# Reading a minibinder's interface with a BolA-like protein

The surface our binder covers on its target, a BolA-like protein, spans a helix rich in basic side chains, neighboring strands with small residues and accessible backbone, and the adjoining loops. The 70-residue minibinder lays its second and third helices across it.

Target sequence: MDALTADYLHKVIAERLEANLVQVQDMSGGCGLAFAVIIVSPIFQGKNKLMRHRLVNNALKQEMNSIHAFTQKVFTPEEWELQKVNYEN

Starting binder: DEEFFRYLRELIEAIESLDPEAREFLEMQAEQLKSQWRFASRMRNRRIRRRIKRMLFNQLREFFEIIEEQ

Predicted starting complex, target first:
Amino acid sequence: MDALTADYLHKVIAERLEANLVQVQDMSGGCGLAFAVIIVSPIFQGKNKLMRHRLVNNALKQEMNSIHAFTQKVFTPEEWELQKVNYEN
Amino acid sequence: DEEFFRYLRELIEAIESLDPEAREFLEMQAEQLKSQWRFASRMRNRRIRRRIKRMLFNQLREFFEIIEEQ
């Protein structure tokens, strides 16, 4: 069983979800056990949060077997641009 | 821990009123969140334990937002 890293997870999320931006944080101090992710992708357009979460979970089904805690926030590029403006103010 | 499980119980109750597909998915997510919280509670490092628990609480709030959209 291969070690799961934030870099590996970043790569597969970007590829499988066609993401414009991916942020992956290892919350377990580098042990690869717990990850919080932000995913920005145009494929989320027209999908509600339930559909988006389902899509992400399906894309990462195999990787989830090696992760003890996983959380996600998902945005379209348009939604993300609005979030950036809110943070800058 | 009592606050987390109280909100988790409230989430599970709110899920029961959803259509079958949404209910099935969110019930699975709630069970996974419970298991993840128990994993976090076993972490010996206090900083890591607190960080993961905060992450999981934020995800619990995300699930409530999903329910509100339904």
């Amino acid at each position: 069983m291969d070690a799961l890293t934030a870099d590996y997870l970043h790569k597969v999320i970007a590829e499988r979800l066609e993401a414009n931006l991916v942020q992956v944080q290892d919350m377990s101090g580098g042990c690869g056990l717990a990850f919080a992710v932000i995913i920005v992708s145009p494929i989320f357009q027209g999908k509600n949060k339930l559909m988006r979460h389902r899509l992400v979970n399906n894309a990462l089904k195999q990787e989830m077997n090696s992760i003890h805690a996983f959380t996600q926030k998902v945005f379209t590029p348009e939604e993300w641009e609005l979030q950036k403006v809110n943070y800058e103010n | 821990d009592e606050e987390f499980f109280r909100y988790l119980r409230e989430l599970i109750e709110a899920i029961e009123s959803l259509d079958p597909e949404a209910r099935e998915f969110l019930e699975m997510q709630a069970e996974q969140l419970k298991s993840q919280w128990r994993f976090a509670s076993r972490m010996r490092n206090r900083r890591i334990r607190r960080r993961i628990k905060r992450m999981l609480f934020n995800q619990l709030r995300e699930f409530f937002e999903i329910i509100e959209e339904q």

All structures here are models, and all effects on binding are computed from them rather than measured. Mutations are always in the binder, and each mutant is compared with the parent sequence, the best design so far.

## E65W/E69D

On helix 3, E65 forms a salt bridge with target K49, while E69 rests against that lysine and hydrogen-bonds to its backbone. How is predicted binding affected by E65W/E69D?

Negatively. W65 finds no steady partner, and D69 keeps only the hydrogen bond. A looser hold on the lysine is the likely cost.

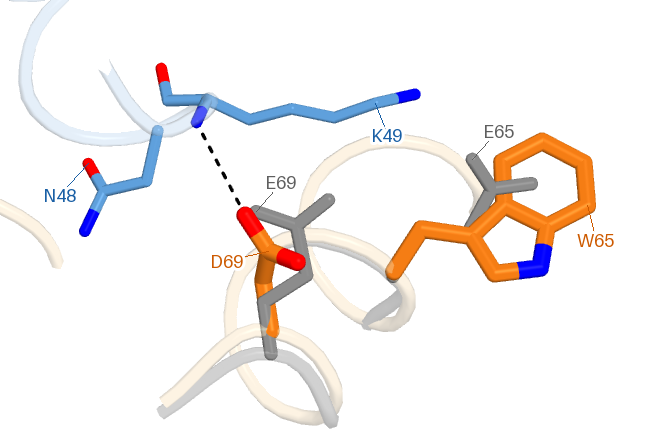
E65W/E69D near target N48 and K49, with old side chains gray, new ones orange and target residues blue. Only one of the repeated predictions is pictured each time, with dashes for its possible hydrogen bonds; the description keeps to bonds found in a majority of the models.

## E27R/F39W

On helix 2, E27 has no steady target contact, while F39 lies against target L33 and H68. If we introduce E27R/F39W, should we expect improvement?

Yes, and this mutant becomes the parent sequence. W39 keeps both contacts and adds target A34 and A69, while R27 stays unengaged. The larger ring probably covers this patch better, though this pair alone cannot assign credit.

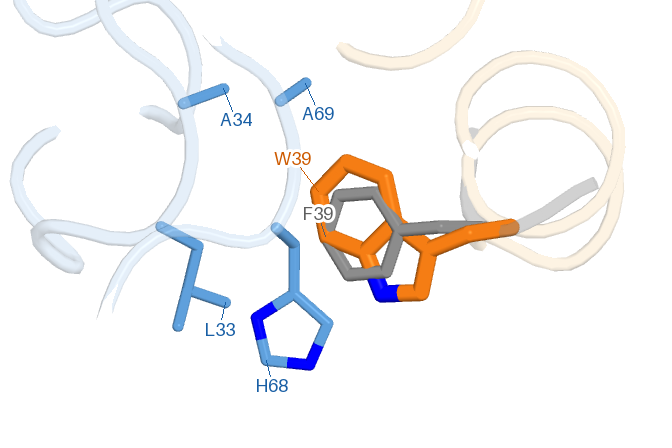
F39W beside target L33, A34, H68 and A69.

## E65K/Q70Y

E65 pairs with target K49, and the binder's terminal Q70 grazes target N48 and L50. Is modelled binding worse or better with E65K/Q70Y?

Worse. Y70 settles against target L50, but the salt bridge disappears, as does binder E62's hydrogen bond to target H53. Placing lysine near lysine probably outweighs the added packing.

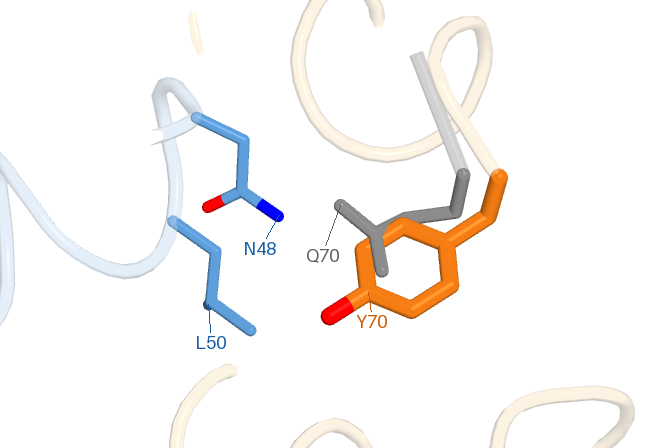
Q70Y beside target N48 and L50.

## R27L/I48V

R27 has no steady target partner, and I48 on helix 3 touches target S28. What does R27L/I48V do to predicted binding?

It weakens it greatly. L27 remains unengaged, V48 still touches the serine, and some packing is gained elsewhere. The contacts do not explain this decline.

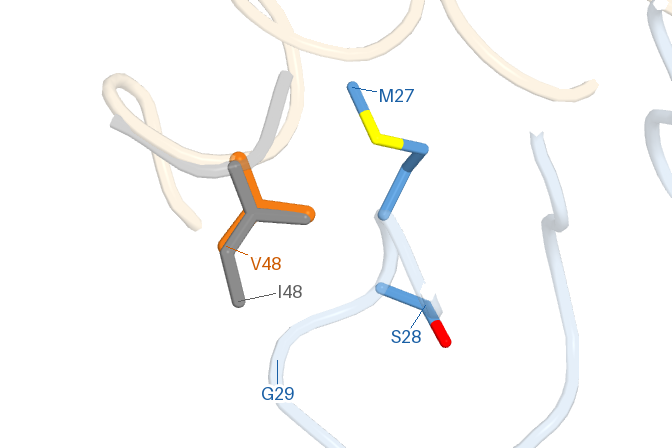
I48V beside target M27, S28 and G29.

## Q59E/E62R

On helix 3, Q59 touches target T71 and hydrogen-bonds to the backbone of target Q72, while E62 hydrogen-bonds to target H53. Should we expect Q59E/E62R to help?

No, expect a decline. E59 preserves the glutamine's contacts, but R62 leaves the histidine for the backbone of target Q72 and lies against target K73. Those neighboring positive charges probably repel.

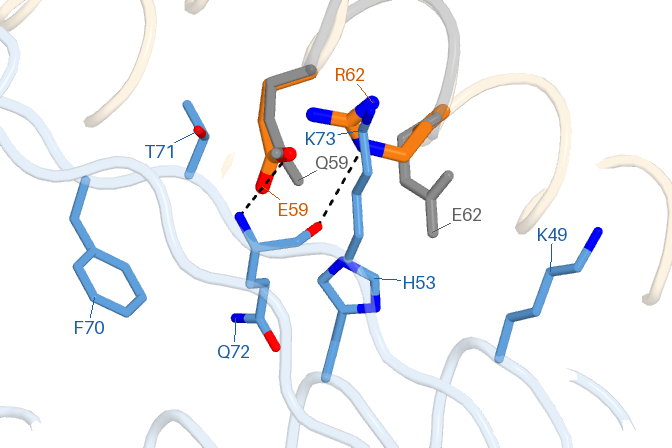
Q59E/E62R among target H53, T71, Q72 and K73.

## M55L/E69Q

M55 on helix 3 nestles among target M27, A36, A69 and T71, and E69 holds target K49. Is predicted binding worse or better with M55L/E69Q?

Far worse. Q69 keeps its contacts, although the charge is gone, while L55 loses target A69 and T71. Branched leucine may lack methionine's reach across the strands.

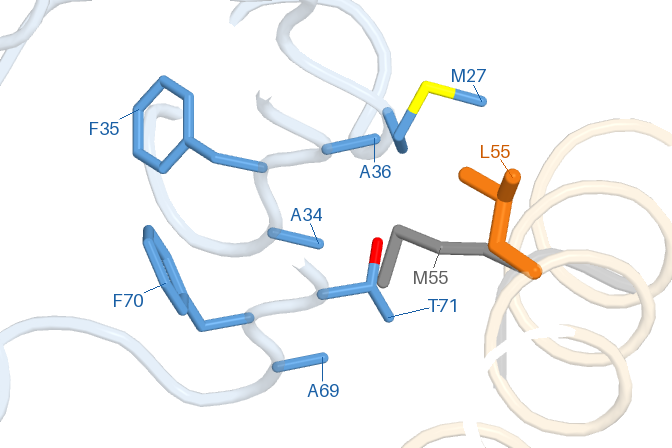
M55L among target M27, A36, A69 and T71.

## E21D/I66M

E21 on helix 2 brushes target R54, and I66 on helix 3 sits against target K49, L50 and H53. How is modelled binding affected by E21D/I66M?

It isn't, really, so the parent sequence stays. D21 forms a salt bridge with the arginine and M66 keeps the same neighbors, with no evident net benefit.

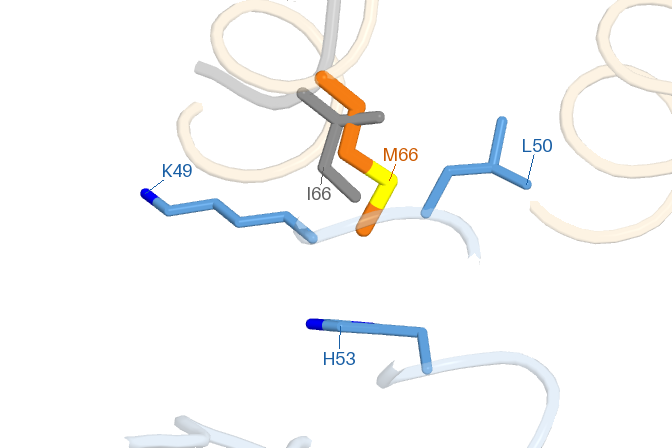
I66M against target K49, L50 and H53.

## Q36F/Q59L

Q36 on helix 2 and Q59 on helix 3 hydrogen-bond to the target backbone at F70 and Q72, respectively. Would we expect a better binder from Q36F/Q59L?

No, a poorer one. F36 touches target H68, A69 and F70, and L59 retains target T71, but both hydrogen bonds vanish. Nonpolar packing apparently cannot replace polar partners for this strand.

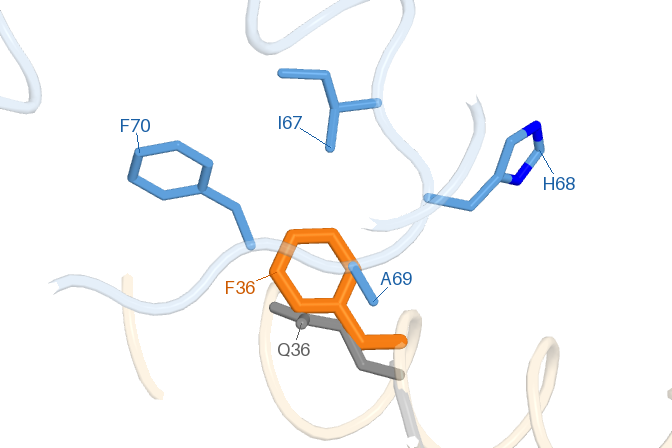
Q36F beside target H68, A69 and F70.

## W39F/E69F

W39 covers target L33, A34, H68 and A69, while E69 bonds to the backbone of target K49. Is computed binding worse or better with W39F/E69F?

Much worse. F39 loses both alanines, F69 has no steady contact, and binder Q29 loses its hydrogen bond to target N57. This fits a preference for tryptophan, although either mutation could contribute.

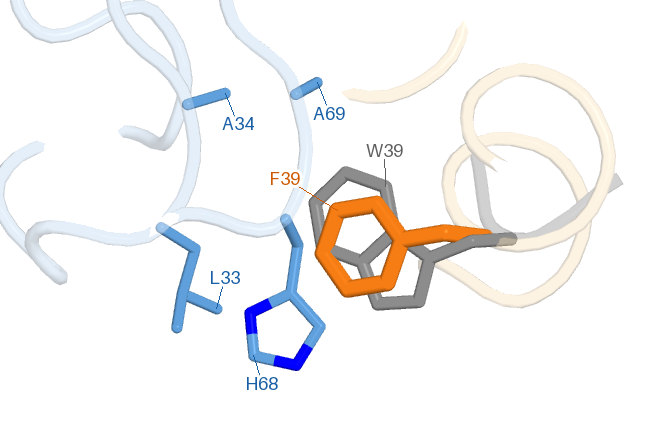
W39F beside target L33, A34, H68 and A69.

## I48A/E62D

I48 touches target S28, and E62 bonds to target H53. How does predicted binding respond to I48A/E62D?

It hardly changes, and neither mutation is kept. A48 only grazes target M27, while D62 switches to a salt bridge with target K73. That pairing may offset the lost contacts.

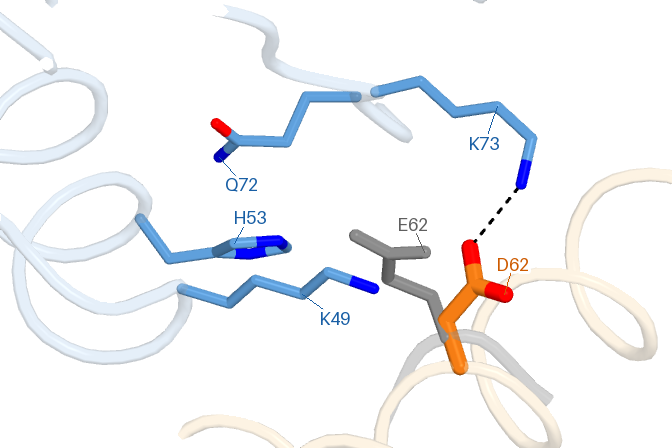
E62D among target K49, H53, Q72 and K73.

## L56G/Q59F

L56 on helix 3 lightly touches target A69 and T71, and Q59 bonds to the backbone of target Q72. Should we expect improvement from L56G/Q59F?

No, expect a steep decline. G56 has no steady contact, F59 loses the hydrogen bond, and binder M55 shifts from target A36 to F70. Glycine may also destabilize the helix.

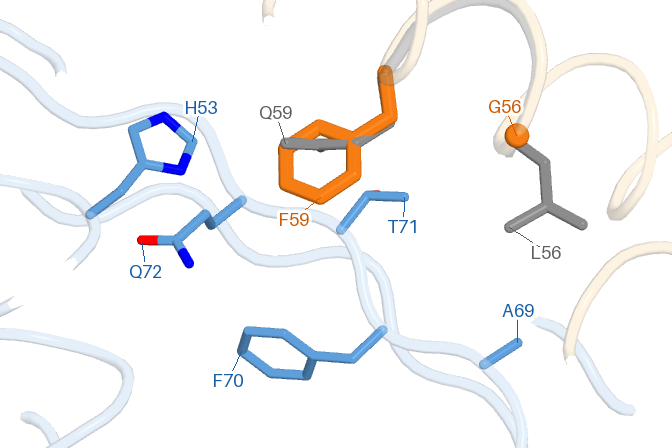
L56G/Q59F near target A69, T71 and Q72.

## E21W/E62L

E21 skims target R54, while E62 bonds to target H53. Is modelled binding worse or better with E21W/E62L?

Worse. W21 lies against target L50, M51 and R54, but L62 makes only glancing contacts. Binder Q29 and E65 also lose their links to target N57 and K49, respectively. The polar losses probably outweigh the new packing.

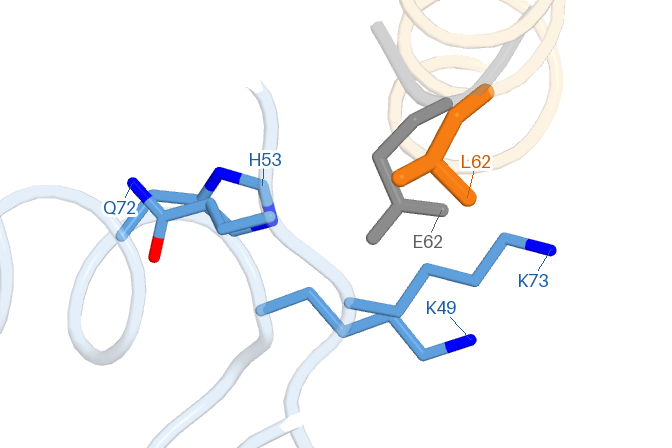
E62L near target H53, Q72 and K73.

## R51H/I52Y

On helix 3, R51 hydrogen-bonds to the backbone of target M27, and I52 touches target M27, S28 and A34. How is predicted binding affected by R51H/I52Y?

Very negatively. H51 still touches the methionine but loses the bond, both Y52 and binder I48 lose target S28, and binder Q36 loses its backbone hydrogen bond. The bulky tyrosine may disturb how the binder sits.

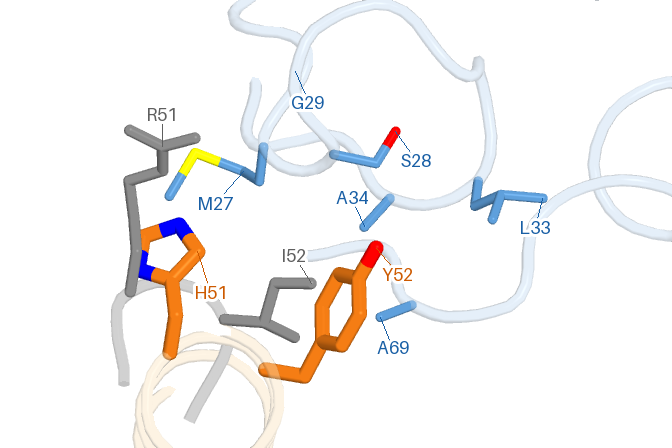
R51H/I52Y beside target M27, S28 and A34.

## L26M/Q36H

L26 on helix 2 touches target L50, and Q36 bonds to the backbone of target F70. If we introduce L26M/Q36H, should the binder improve?

No, a decline is predicted. M26 keeps its contact, while H36 bonds to the backbone of target H68 instead. The original bond to the strand may be the more useful one.

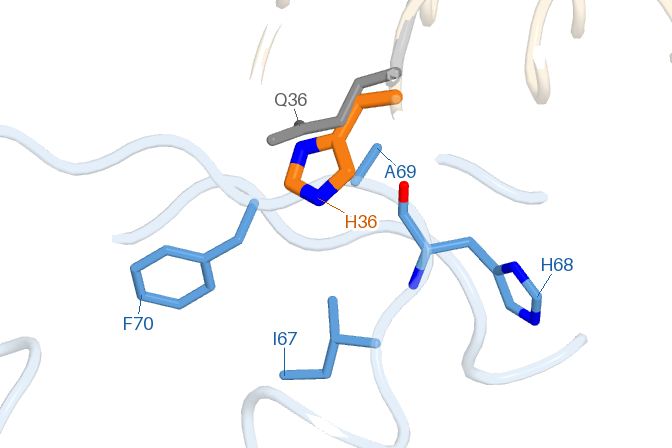
Q36H beside target H68, A69 and F70.

## E65A/I66L

E65 pairs with target K49, and I66 rests on target K49, L50 and H53. Is predicted binding worse or better with E65A/I66L?

Worse. L66 keeps those neighbors, but A65 cannot form the salt bridge, and binder E62 loses its bond to target H53. As in the other E65 mutants, losing the acid probably matters.

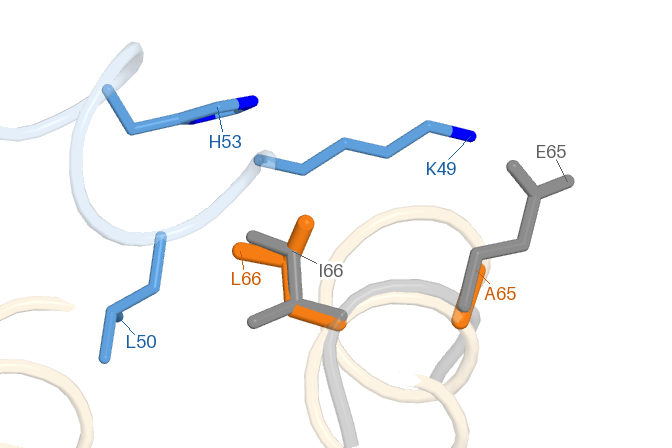
E65A/I66L against target K49, L50 and H53.

## W37F/N58D

Neither W37 on helix 2 nor N58 on helix 3 steadily touches the target. How is computed binding affected by W37F/N58D?

Positively, and this mutant becomes the parent sequence. F37 stays unengaged, while D58 forms a salt bridge with target K73. That added charge pairing is a plausible reason, though the two mutations are not tested separately.

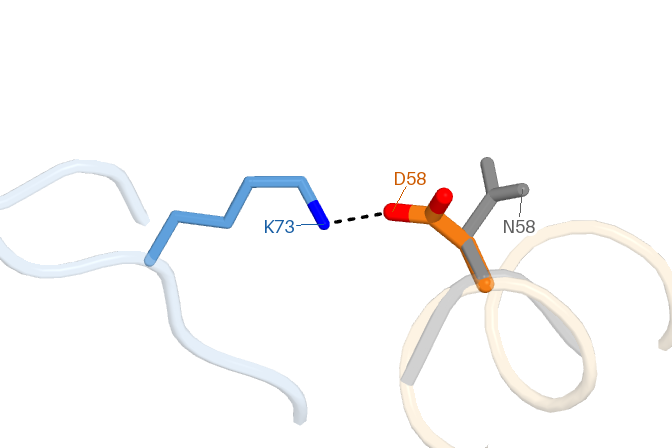
N58D beside target K73.

## M55V/E62W

M55 spans target M27, A36, A69 and T71, while E62 now engages both target K49 and H53. Should we expect M55V/E62W to improve the binder?

No, expect a decline. V55 loses both alanines. W62 keeps the histidine hydrogen bond and touches target K49, K73 and F75, but forfeits the salt bridge. Shorter reach and lost charge may both contribute.

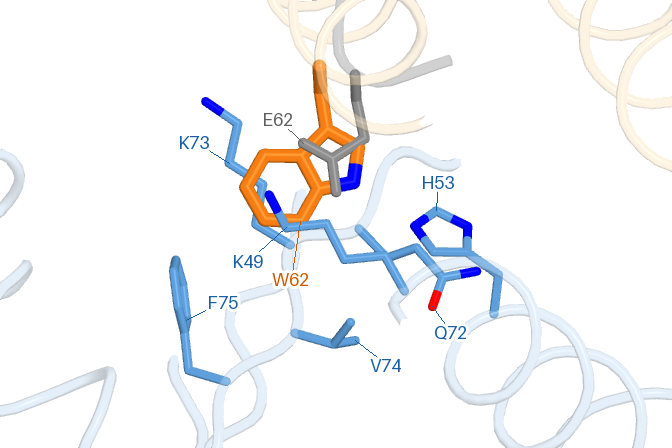
E62W among target K49, H53, K73 and F75.

## What the target wants from a binder

The best design overall carries E27R/W37F/F39W/N58D. It is predicted to bind better than the start, with a confidently modelled interface.

Final binder: DEEFFRYLRELIEAIESLDPEAREFLRMQAEQLKSQFRWASRMRNRRIRRRIKRMLFDQLREFFEIIEEQ

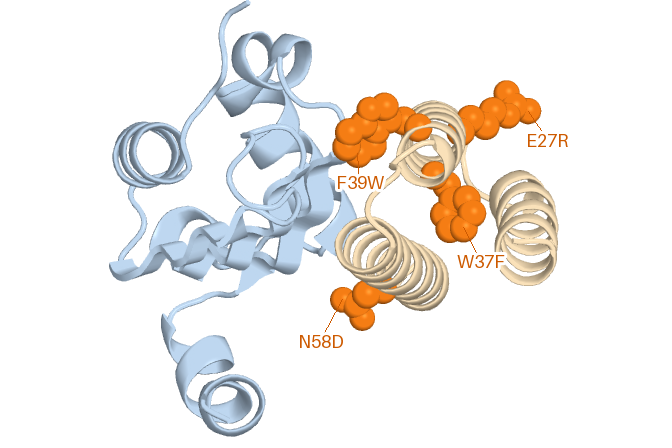
The final complex, with the target pale blue, the binder pale orange and the E27R/W37F/F39W/N58D side chains as orange spheres.

Because mutations come in pairs, preferences at single positions remain inferences. Over the target's strands and loops, the predictions favor a broad aromatic at binder position 39, flexible methionine at 55 and isoleucine at 52. They also favor hydrogen bonds to the target backbone from binder Q36, R51, Q59 and E69.

Against the target's helix, binder F25, L26 and I66 supply nonpolar packing. Acids at binder positions 58, 62 and 65 are favored opposite target K73, H53 and K49.

The predictions argue against putting positive charge beside those lysines, trading polar anchors for hydrophobic bulk, shortening binder M55, crowding position 52 or placing glycine within helix 3.